How does a binder grip a surface that is both acidic and greasy? This mostly helical site on the bacterial regulatory protein MarR mixes glutamates and glutamines with leucines, a proline and a phenylalanine. A nanobody landing here has to cover the nonpolar patches while offering partners to the polar groups it takes out of water.

Target sequence: MNQRYSIEKNTGFIIYRTALALRAALQRALKEQEFDITPEQYGILHLLREEEGLSQKQIGNILFKDKPNISRMLDALEKKSLIRRQAADRRRYSIFLTEEGKKLAEEILPLRLQLEAKAFNGISAGEKEMLESIANKIYGNIS

Starting nanobody: QVQLVESGGGLVQPGRSLRLSCAASGYISSNSLMAWYRQAPGKQRELVASITSSGFTYYADSVKGRFTISRDNGKNTVYLQMNSLKPEDTAVYYCNVRARKYWGQGTQVTVSS

Co-folded model of the target and the binder:
């Protein structure tokens, strides 16, 4: 029995659309609270809240962003006084949250947790772990 | 437009409890945070606790285990149960909705023997 191709049943498209929907939901929540940062900028604050002192390269690798993109995002966050750069040696900087950056990350955290709970409603912990494993394998195959 | 009215402040002895409440009028979206901030004399305003409509919370380290935030979505009201109060908790407490946009007038909490 032949089935016609539909983009809505393509696994790659489903993953892509889901990521777009998750980003859009976070952007709406941030905007409604009048937080003046993007979902990507919040991602940096969240990451640094978990592990301070990361380099620009480490942040870029974790977020799958190229060097010019990360540099622009860090510059914008520094201009808002949410992060600071500290020389680690002659050629590298370690990135830290400021007190204002820590406060903002803490203020946003409950909204992110609420969004995550809504997005994963009806999805078991086991299903979530399987999804993570599958997604990481796909990521490894193509990066 | 959101209007906020706090109540429940007062003077209490150390180790005692107070319950603050804040009623919000007007529309509050499902994504709105409700929060309590405080400001002691000569200090900057600080976040004490916040709560989403689904019940996700944040607490400042200085109040964890002693304070409990809750909300009644049907009444658009947020509460702060403050147990084991210390002199360091003395401050004006402000109700907040939409993270830095709508503020109440504040209610004084004084913890003194």
């Amino acid at each position: 029995m032949n089935q016609r191709y539909s983009i809505e049943k393509n696994t790659g498209f489903i993953i892509y659309r889901t990521a777009l929907a998750l980003r859009a939901a976070l952007q709406r929540a941030l905007k409604e609270q009048e937080f003046d940062i993007t979902p990507e900028q919040y991602g940096i604050l969240h990451l640094l809240r978990e592990e301070e002192g990361l380099s620009q390269k480490q942040i870029g690798n974790i977020l799958f962003k190229d060097k010019p993109n990360i540099s622009r995002m860090l510059d914008a966050l520094e201009k808002k006084s949410l992060i600071r750069r500290q020389a680690a040696d002659r050629r590298r900087y370690s990135i830290f949250l400021t007190e204002e950056g820590k406060k903002l990350a803490e203020e946003i955290l409950p909204l992110r947790l609420q969004l995550e709970a809504k997005a994963f409603n009806g999805i078991s912990a086991g299903e979530k772990e399987m999804l993570e494993s599958i997604a990481n394998k796909i990521y490894g195959n193509i990066s | 437009q959101v209007q906020l009215v706090e109540s429940g402040g007062g003077l209490v002895q150390p180790g005692r409890s107070l319950r603050l409440s804040c009623a919000a009028s007007g529309y509050i979206s499902s994504n709105s945070l409700m929060a309590w901030y405080r400001q002691a004399p000569g200090k900057q305003r600080e976040l004490v606790a916040s709560i989403t409509s689904s019940g996700f919370t944040y607490y400042a380290d200085s109040v964890k285990g002693r304070f409990t935030i809750s909300r009644d979505n049907g009444k658009n009201t947020v509460y702060l149960q403050m147990n084991s109060l210390k002199p360091e908790d003395t401050a004006v407490y402000y109700c907040n909705v939409r993270a830095r946009k709508y503020w109440g007038q504040g209610t004084q909490v004084t913890v003194s023997s």

All structures and outcomes here are computed predictions, and real binding may differ. Numbering runs sequentially along each chain, with no antibody scheme. Mutations are always in the binder, and each design builds on the current lead, the best so far.

## Design 1: position 30

Problem: Binder S30, in the CDR1 loop, only grazes target Q114. Would S to A at position 30 change binding?

Solution: No, predicted binding is essentially the same. Alanine makes no steady contact, and binder F56 loses its packing on target P110. The serine hydroxyl seems dispensable, and the starting nanobody remains the current lead.

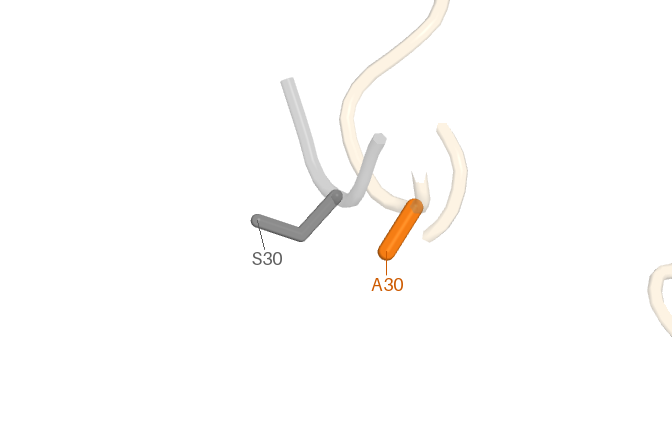
S to A at position 30, with the old side chain gray and the new one orange; target residues, blue in other close-ups, are too distant to appear. Dashes in these pictures mark polar contacts in a single prediction; some don't hold up in repeat predictions, and the text doesn't count them.

## Design 2: positions 54 and 56

Problem: In CDR2, S54 rests on target Q114 and hydrogen-bonds to it through both backbone and side chain. Binder F56 covers target P110, L113, Q114 and A117. Any benefit from S to D at position 54 with F to Y at position 56?

Solution: No predicted benefit and no harm, so neither is kept. D54 retains the packing and backbone bond but loses the side-chain bond. Y56 covers the same patch except for target P110. The surviving contacts appear to be enough.

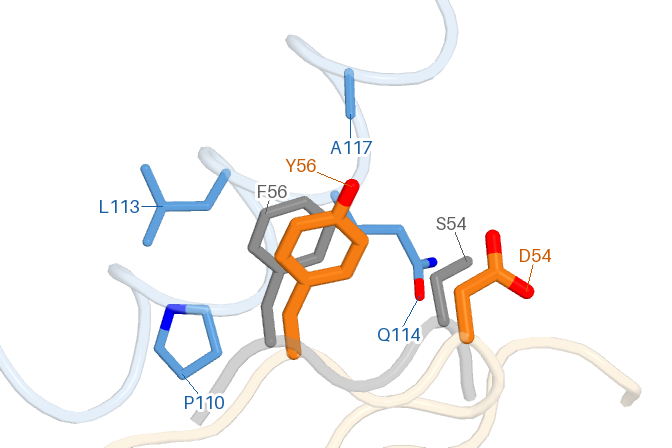
S to D at position 54 and F to Y at position 56, with target P110, L113, Q114 and A117.

## Design 3: positions 33 and 56

Problem: Binder L33 makes a backbone hydrogen bond to target Q33, while F56 lies on the target helix from P110 to A117. How do L to G at position 33 and F to Y at position 56 affect affinity?

Solution: Predicted affinity falls sharply, and no reliable bound arrangement emerges. Since tyrosine is tolerated in design 2, suspicion falls on glycine, which removes bulk and loosens the backbone. Neither mutation is tested alone, however.

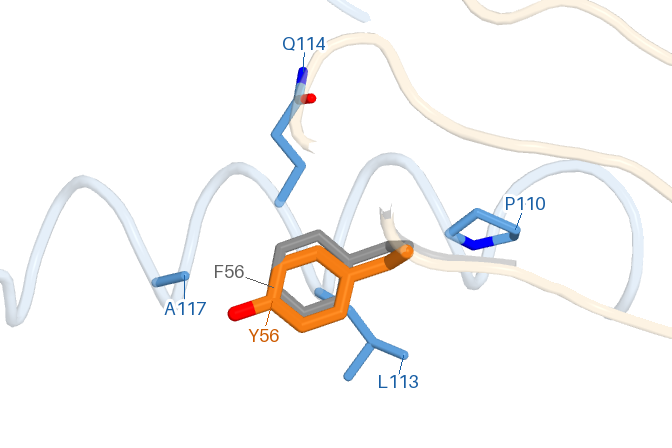
F to Y at position 56, overlaid on the earlier pose, with target P110, L113, Q114 and A117.

## Design 4: positions 50 and 98

Problem: S50 in CDR2 just brushes target P110. R98 in CDR3 bonds to the backbone of target E32 and forms a salt bridge with target E34. Briefly, what do S to N at position 50 and R to K at position 98 do to binding?

Solution: They improve predicted binding, and both enter the current lead. N50 hydrogen-bonds to the backbone of target E107 and presses against P110. K98 gives up both arginine contacts and rests on target Q33. Asparagine's longer reach plausibly outweighs those losses, though the credit belongs to the pair.

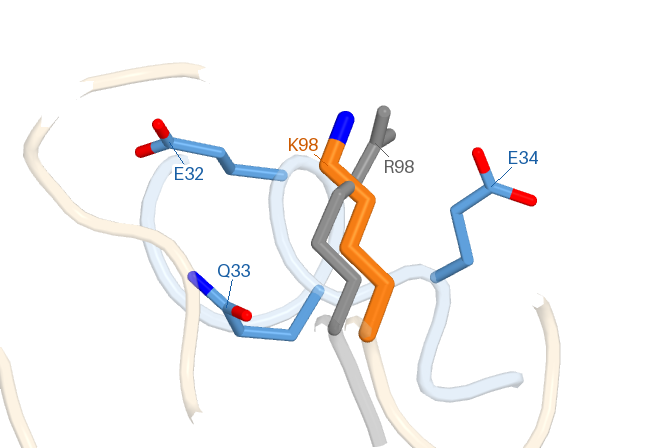
R to K at position 98, with target E32, Q33 and E34.

## Design 5: position 33

Problem: In the current lead, L33 nestles against target Q33 and F35 and keeps its backbone bond to Q33. Is L to M at position 33 predicted to be an improvement?

Solution: Yes, it is a predicted improvement and is carried forward. M33 keeps both contacts with target Q33 and trades F35 for P110 and L111. Its flexible, unbranched side chain probably reaches this nonpolar patch more easily, bridging two target helices.

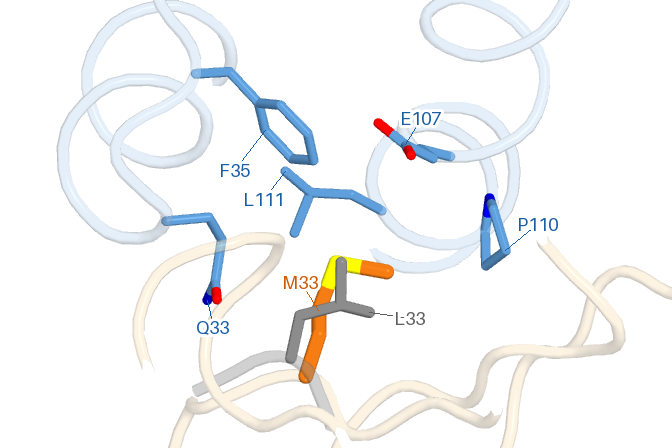
L to M at position 33, with target Q33, F35, P110 and L111.

## Design 6: position 53

Problem: S53 in CDR2 makes only glancing contact with target Q114. Is S to D at position 53 likely to harm binding?

Solution: No, it is predicted to help, and D53 joins the current lead. It gains a hydrogen bond to target Q114. A carboxylate is a good acceptor for a glutamine amide, which may explain why an extra negative charge works at an otherwise acidic site.

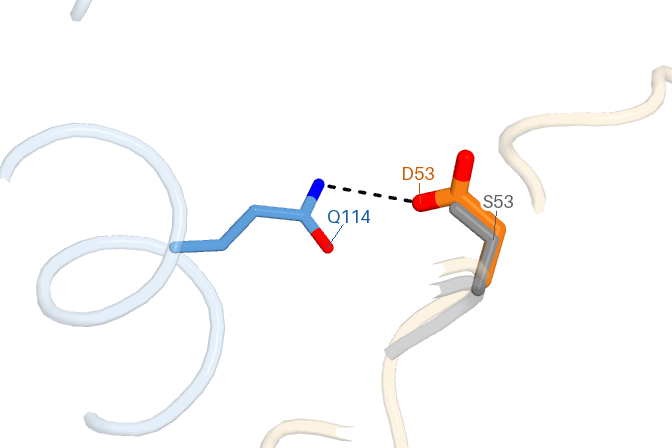
S to D at position 53, with target Q114.

## Design 7: positions 50 and 56

Problem: Binder N50 touches target P110 and bonds to the E107 backbone, while binder F56 covers target P110, L113, Q114 and A117. Would N to W at position 50 with F to V at position 56 change binding?

Solution: Yes, predicted binding is far weaker, and the nanobody cannot be placed with confidence. Tryptophan may crowd the target helix, and valine may be too short to cover its patch. Either or both could be responsible.

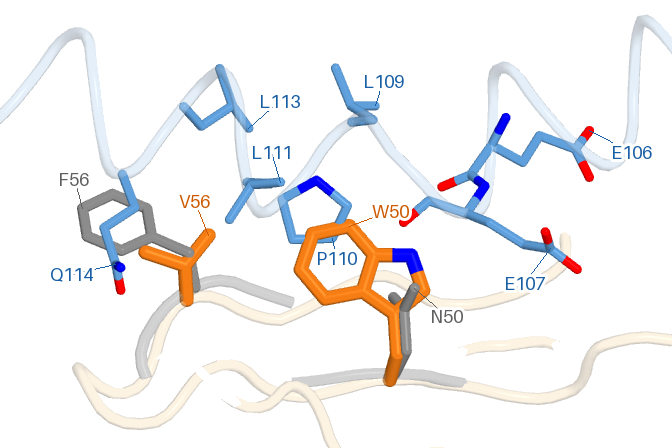
N to W at position 50 and F to V at position 56, overlaid on the earlier pose, with target E107, P110, L113 and Q114.

## Design 8: positions 32 and 50

Problem: Binder S32 skims target Q33, and binder N50 holds the backbone of target E107 beside P110. Any benefit from S to P at position 32 with N to S at position 50?

Solution: None, as the pair is a predicted liability. S50 loses the backbone bond and hardly reaches target P110. P32 still skims target Q33, but binder N31 loses its hydrogen bond to target E32, perhaps because proline constrains the loop. Both losses could contribute.

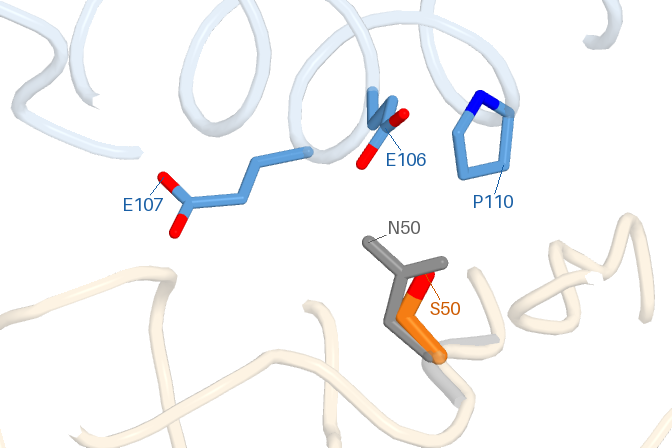
N to S at position 50, with target E106, E107 and P110.

## Design 9: position 32

Problem: Binder S32 sits in CDR1, in faint contact with target Q33. What is the effect of S to D at position 32 on affinity?

Solution: Predicted affinity drops steeply. D32 gains a hydrogen bond to target Q33 and binder N31 settles against target E32, but binder M33 loses its packing on target P110. These contacts hardly explain so large a drop. One possible cost is placing negative charge near target E32 and E34.

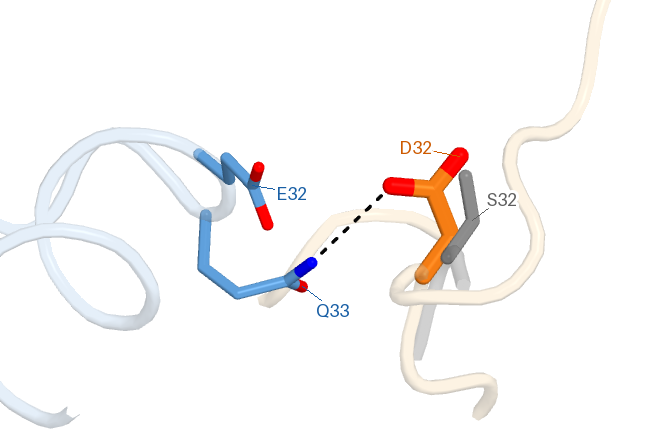
S to D at position 32, with target E32 and Q33.

## Design 10: positions 56 and 58

Problem: Binder F56 covers the patch around target L113, while Y58, also in CDR2, lies against target E106 and P110 and hydrogen-bonds to E106. In short, what do F to Y at position 56 and Y to R at position 58 do to binding?

Solution: They greatly impair predicted binding. Y56 keeps the ring's contacts. R58 retains the packing and forms a salt bridge with target E106, but sits near the positive target R49, and binder L47 loses contact with E106. Given design 2, repulsion at the arginine is the likelier cause, though it is not isolated.

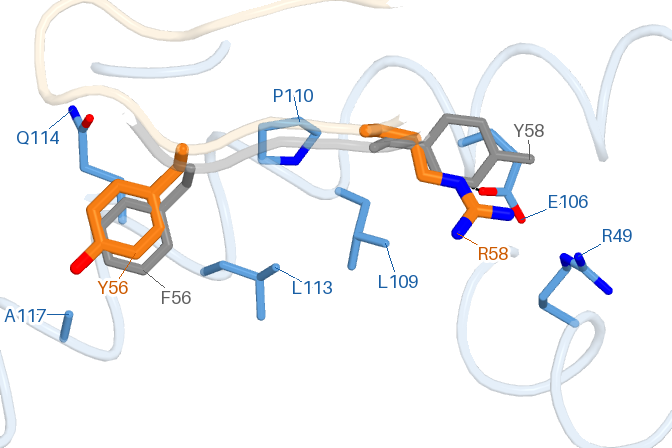
F to Y at position 56 and Y to R at position 58, with target R49, E106, P110 and L113.

## Design 11: position 31

Problem: Binder N31 hydrogen-bonds to target E32 and, through its backbone, to target Q33. Is N to T at position 31 predicted to improve on the current lead?

Solution: No, the two are predicted to be roughly equal, so N31 stays. T31 makes both bonds, and binder S29 gains one to target E32. A hydroxyl can apparently stand in for the amide.

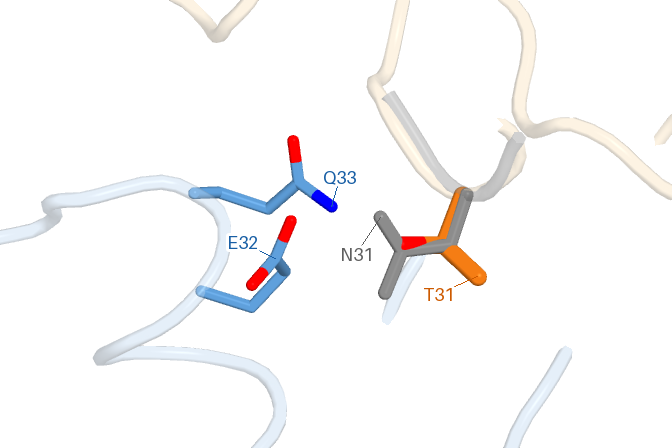
N to T at position 31, with target E32 and Q33.

## Design 12: positions 32 and 52

Problem: Binder S32 grazes target Q33. T52 in CDR2 fits against target P110 and Q114 and hydrogen-bonds to the latter. Is S to V at position 32 with T to D at position 52 likely to be harmful?

Solution: Yes, the predicted harm is large, and no convincing complex forms. Aspartate may bury a charge against the target's proline, while valine may disturb CDR1. Their effects cannot be separated.

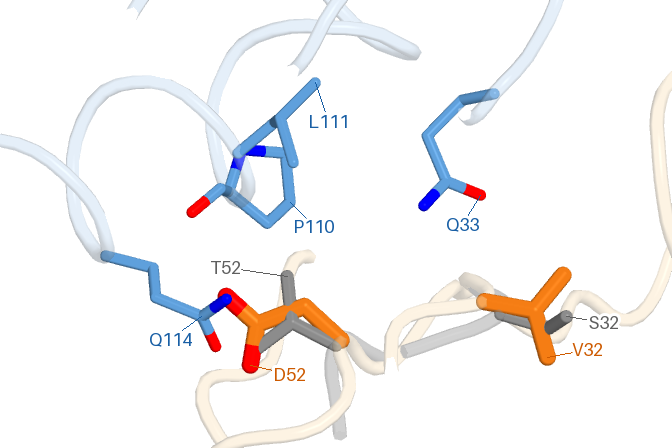
S to V at position 32 and T to D at position 52, overlaid on the earlier pose, with target Q33, P110, L111 and Q114.

## Design 13: position 50

Problem: Binder N50 meets the target helix at P110 and the E107 backbone. Would N to F at position 50 leave binding any different?

Solution: Yes, it is predicted to be much weaker, with no trustworthy placement on the target. Phenylalanine cannot supply the amide's hydrogen bond, and its ring is probably too bulky for this space.

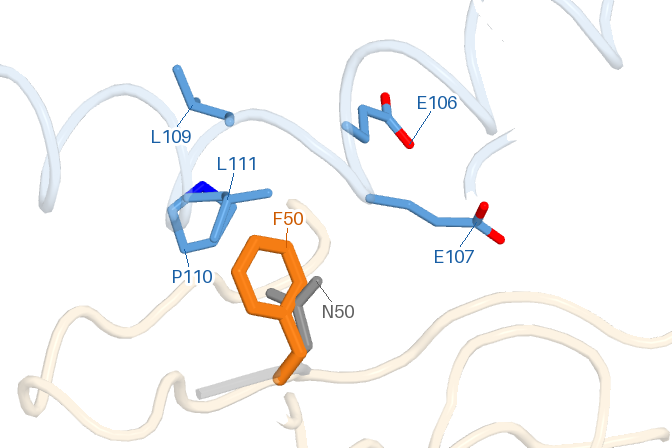
N to F at position 50, overlaid on the earlier pose, with target E106, E107, P110 and L111.

## Design 14: position 54

Problem: Binder S54 leans on target Q114 and bonds to it through backbone and side chain. Any benefit from S to K at position 54?

Solution: Neither benefit nor harm is predicted, and S54 stays. Like aspartate in design 2, lysine keeps the packing and backbone bond. With either charge tolerated, the backbone seems to matter more here than the side chain.

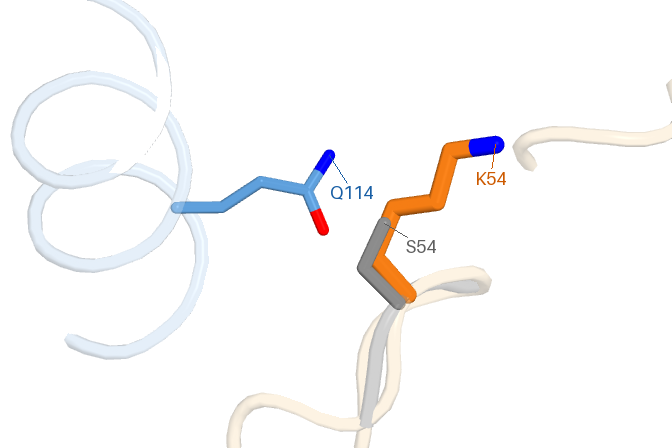
S to K at position 54, with target Q114.

## Design 15: position 52

Problem: Binder T52 is tucked against target P110 and Q114, with a hydrogen bond to Q114. How does T to H at position 52 affect affinity?

Solution: Predicted affinity decreases greatly, and the binding geometry becomes uncertain. Threonine offers a methyl and a hydroxyl in very little space, a combination that neither histidine nor the earlier aspartate seems able to replace.

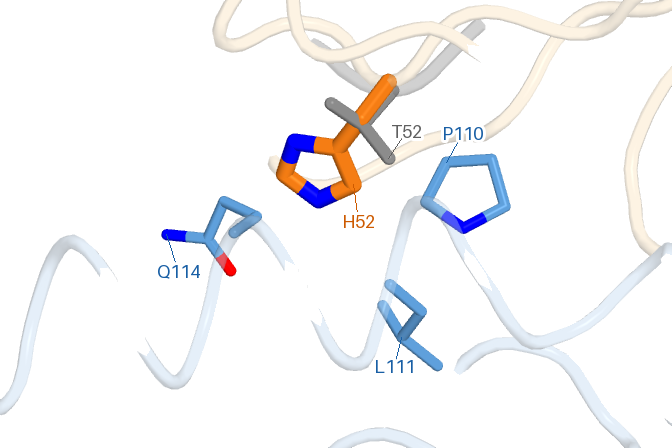
T to H at position 52, with target P110, L111 and Q114.

## Design 16: positions 50 and 101

Problem: Binder N50 engages target P110 and the E107 backbone, while K101 in CDR3 lies along target E34 in a salt bridge. Briefly, what follows from N to Y at position 50 and K to H at position 101?

Solution: Predicted binding is severely impaired, leaving no dependable structure to inspect. Tyrosine probably crowds the helix, as suspected for the other rings at position 50. Histidine, being mostly neutral, may also forfeit the salt bridge.

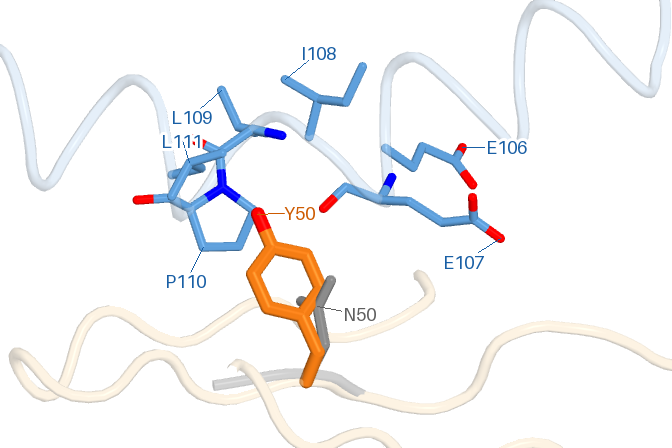
N to Y at position 50, overlaid on the earlier pose, with target E106 through L111.

## Design 17: position 53

Problem: Binder D53 hydrogen-bonds to target Q114. Is D to T at position 53 predicted to be an improvement?

Solution: No, it is a predicted step backward. T53 loses the bond and scarcely reaches target Q114, much like the original serine. Short hydroxyl side chains appear to lack the reach of aspartate.

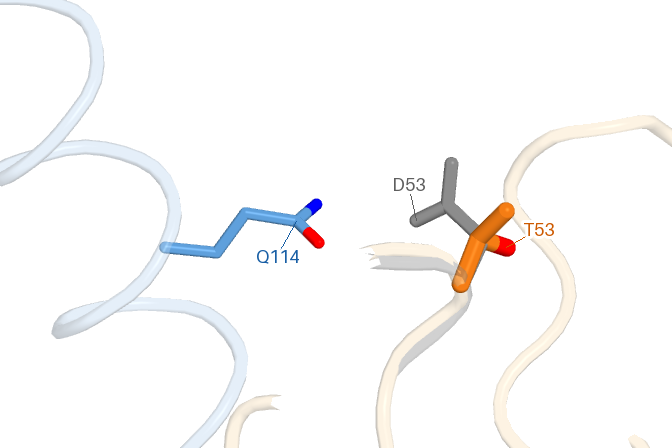
D to T at position 53, with target Q114.

## What this target wants

The best overall is design 6, which carries S to N at position 50, R to K at position 98, L to M at position 33 and S to D at position 53. It is predicted to bind far better than the start, with moderate confidence in the modelled interface.

Final sequence: QVQLVESGGGLVQPGRSLRLSCAASGYISSNSMMAWYRQAPGKQRELVANITDSGFTYYADSVKGRFTISRDNGKNTVYLQMNSLKPEDTAVYYCNVKARKYWGQGTQVTVSS

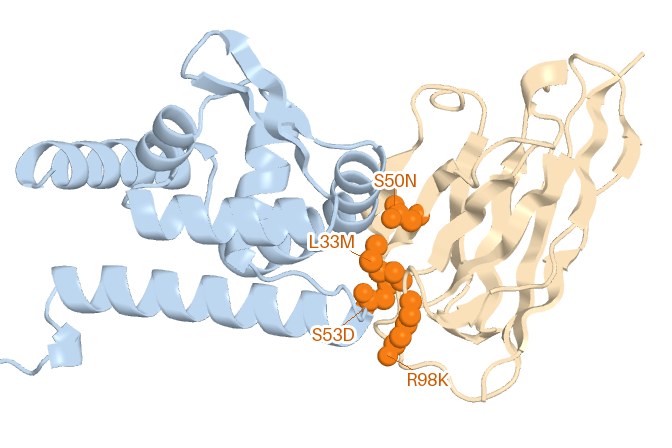
The final complex, with the target pale blue, the binder pale orange and side chains that differ from the start as orange spheres.

The predictions favor a close fit around target P110 and Q114. On the binder, that means a compact amide at 50, threonine at 52, a hydrogen-bond acceptor such as aspartate at 53, and aromatic rings at 56 and 58. A flexible, nonpolar methionine at 33 links this patch to target Q33. Binder positions 30, 31 and 54 tolerate the replacements tried.

Polar partners complete the modelled interface, though their individual contributions are untested. Binder R100 pairs with target E100 and E107, and binder K101 with target E34. Binder Y37 hydrogen-bonds to target E107, and in the final complex binder K98 bonds to the backbone of target E32.

The predictions argue against rings at binder positions 50 and 52 and aspartate at 32. Less directly, paired mutations warn against glycine at 33, aspartate at 52 and arginine at 58. They favor compact side chains where the target helix comes close, and charges matched to their immediate neighbors, however acidic the site is overall.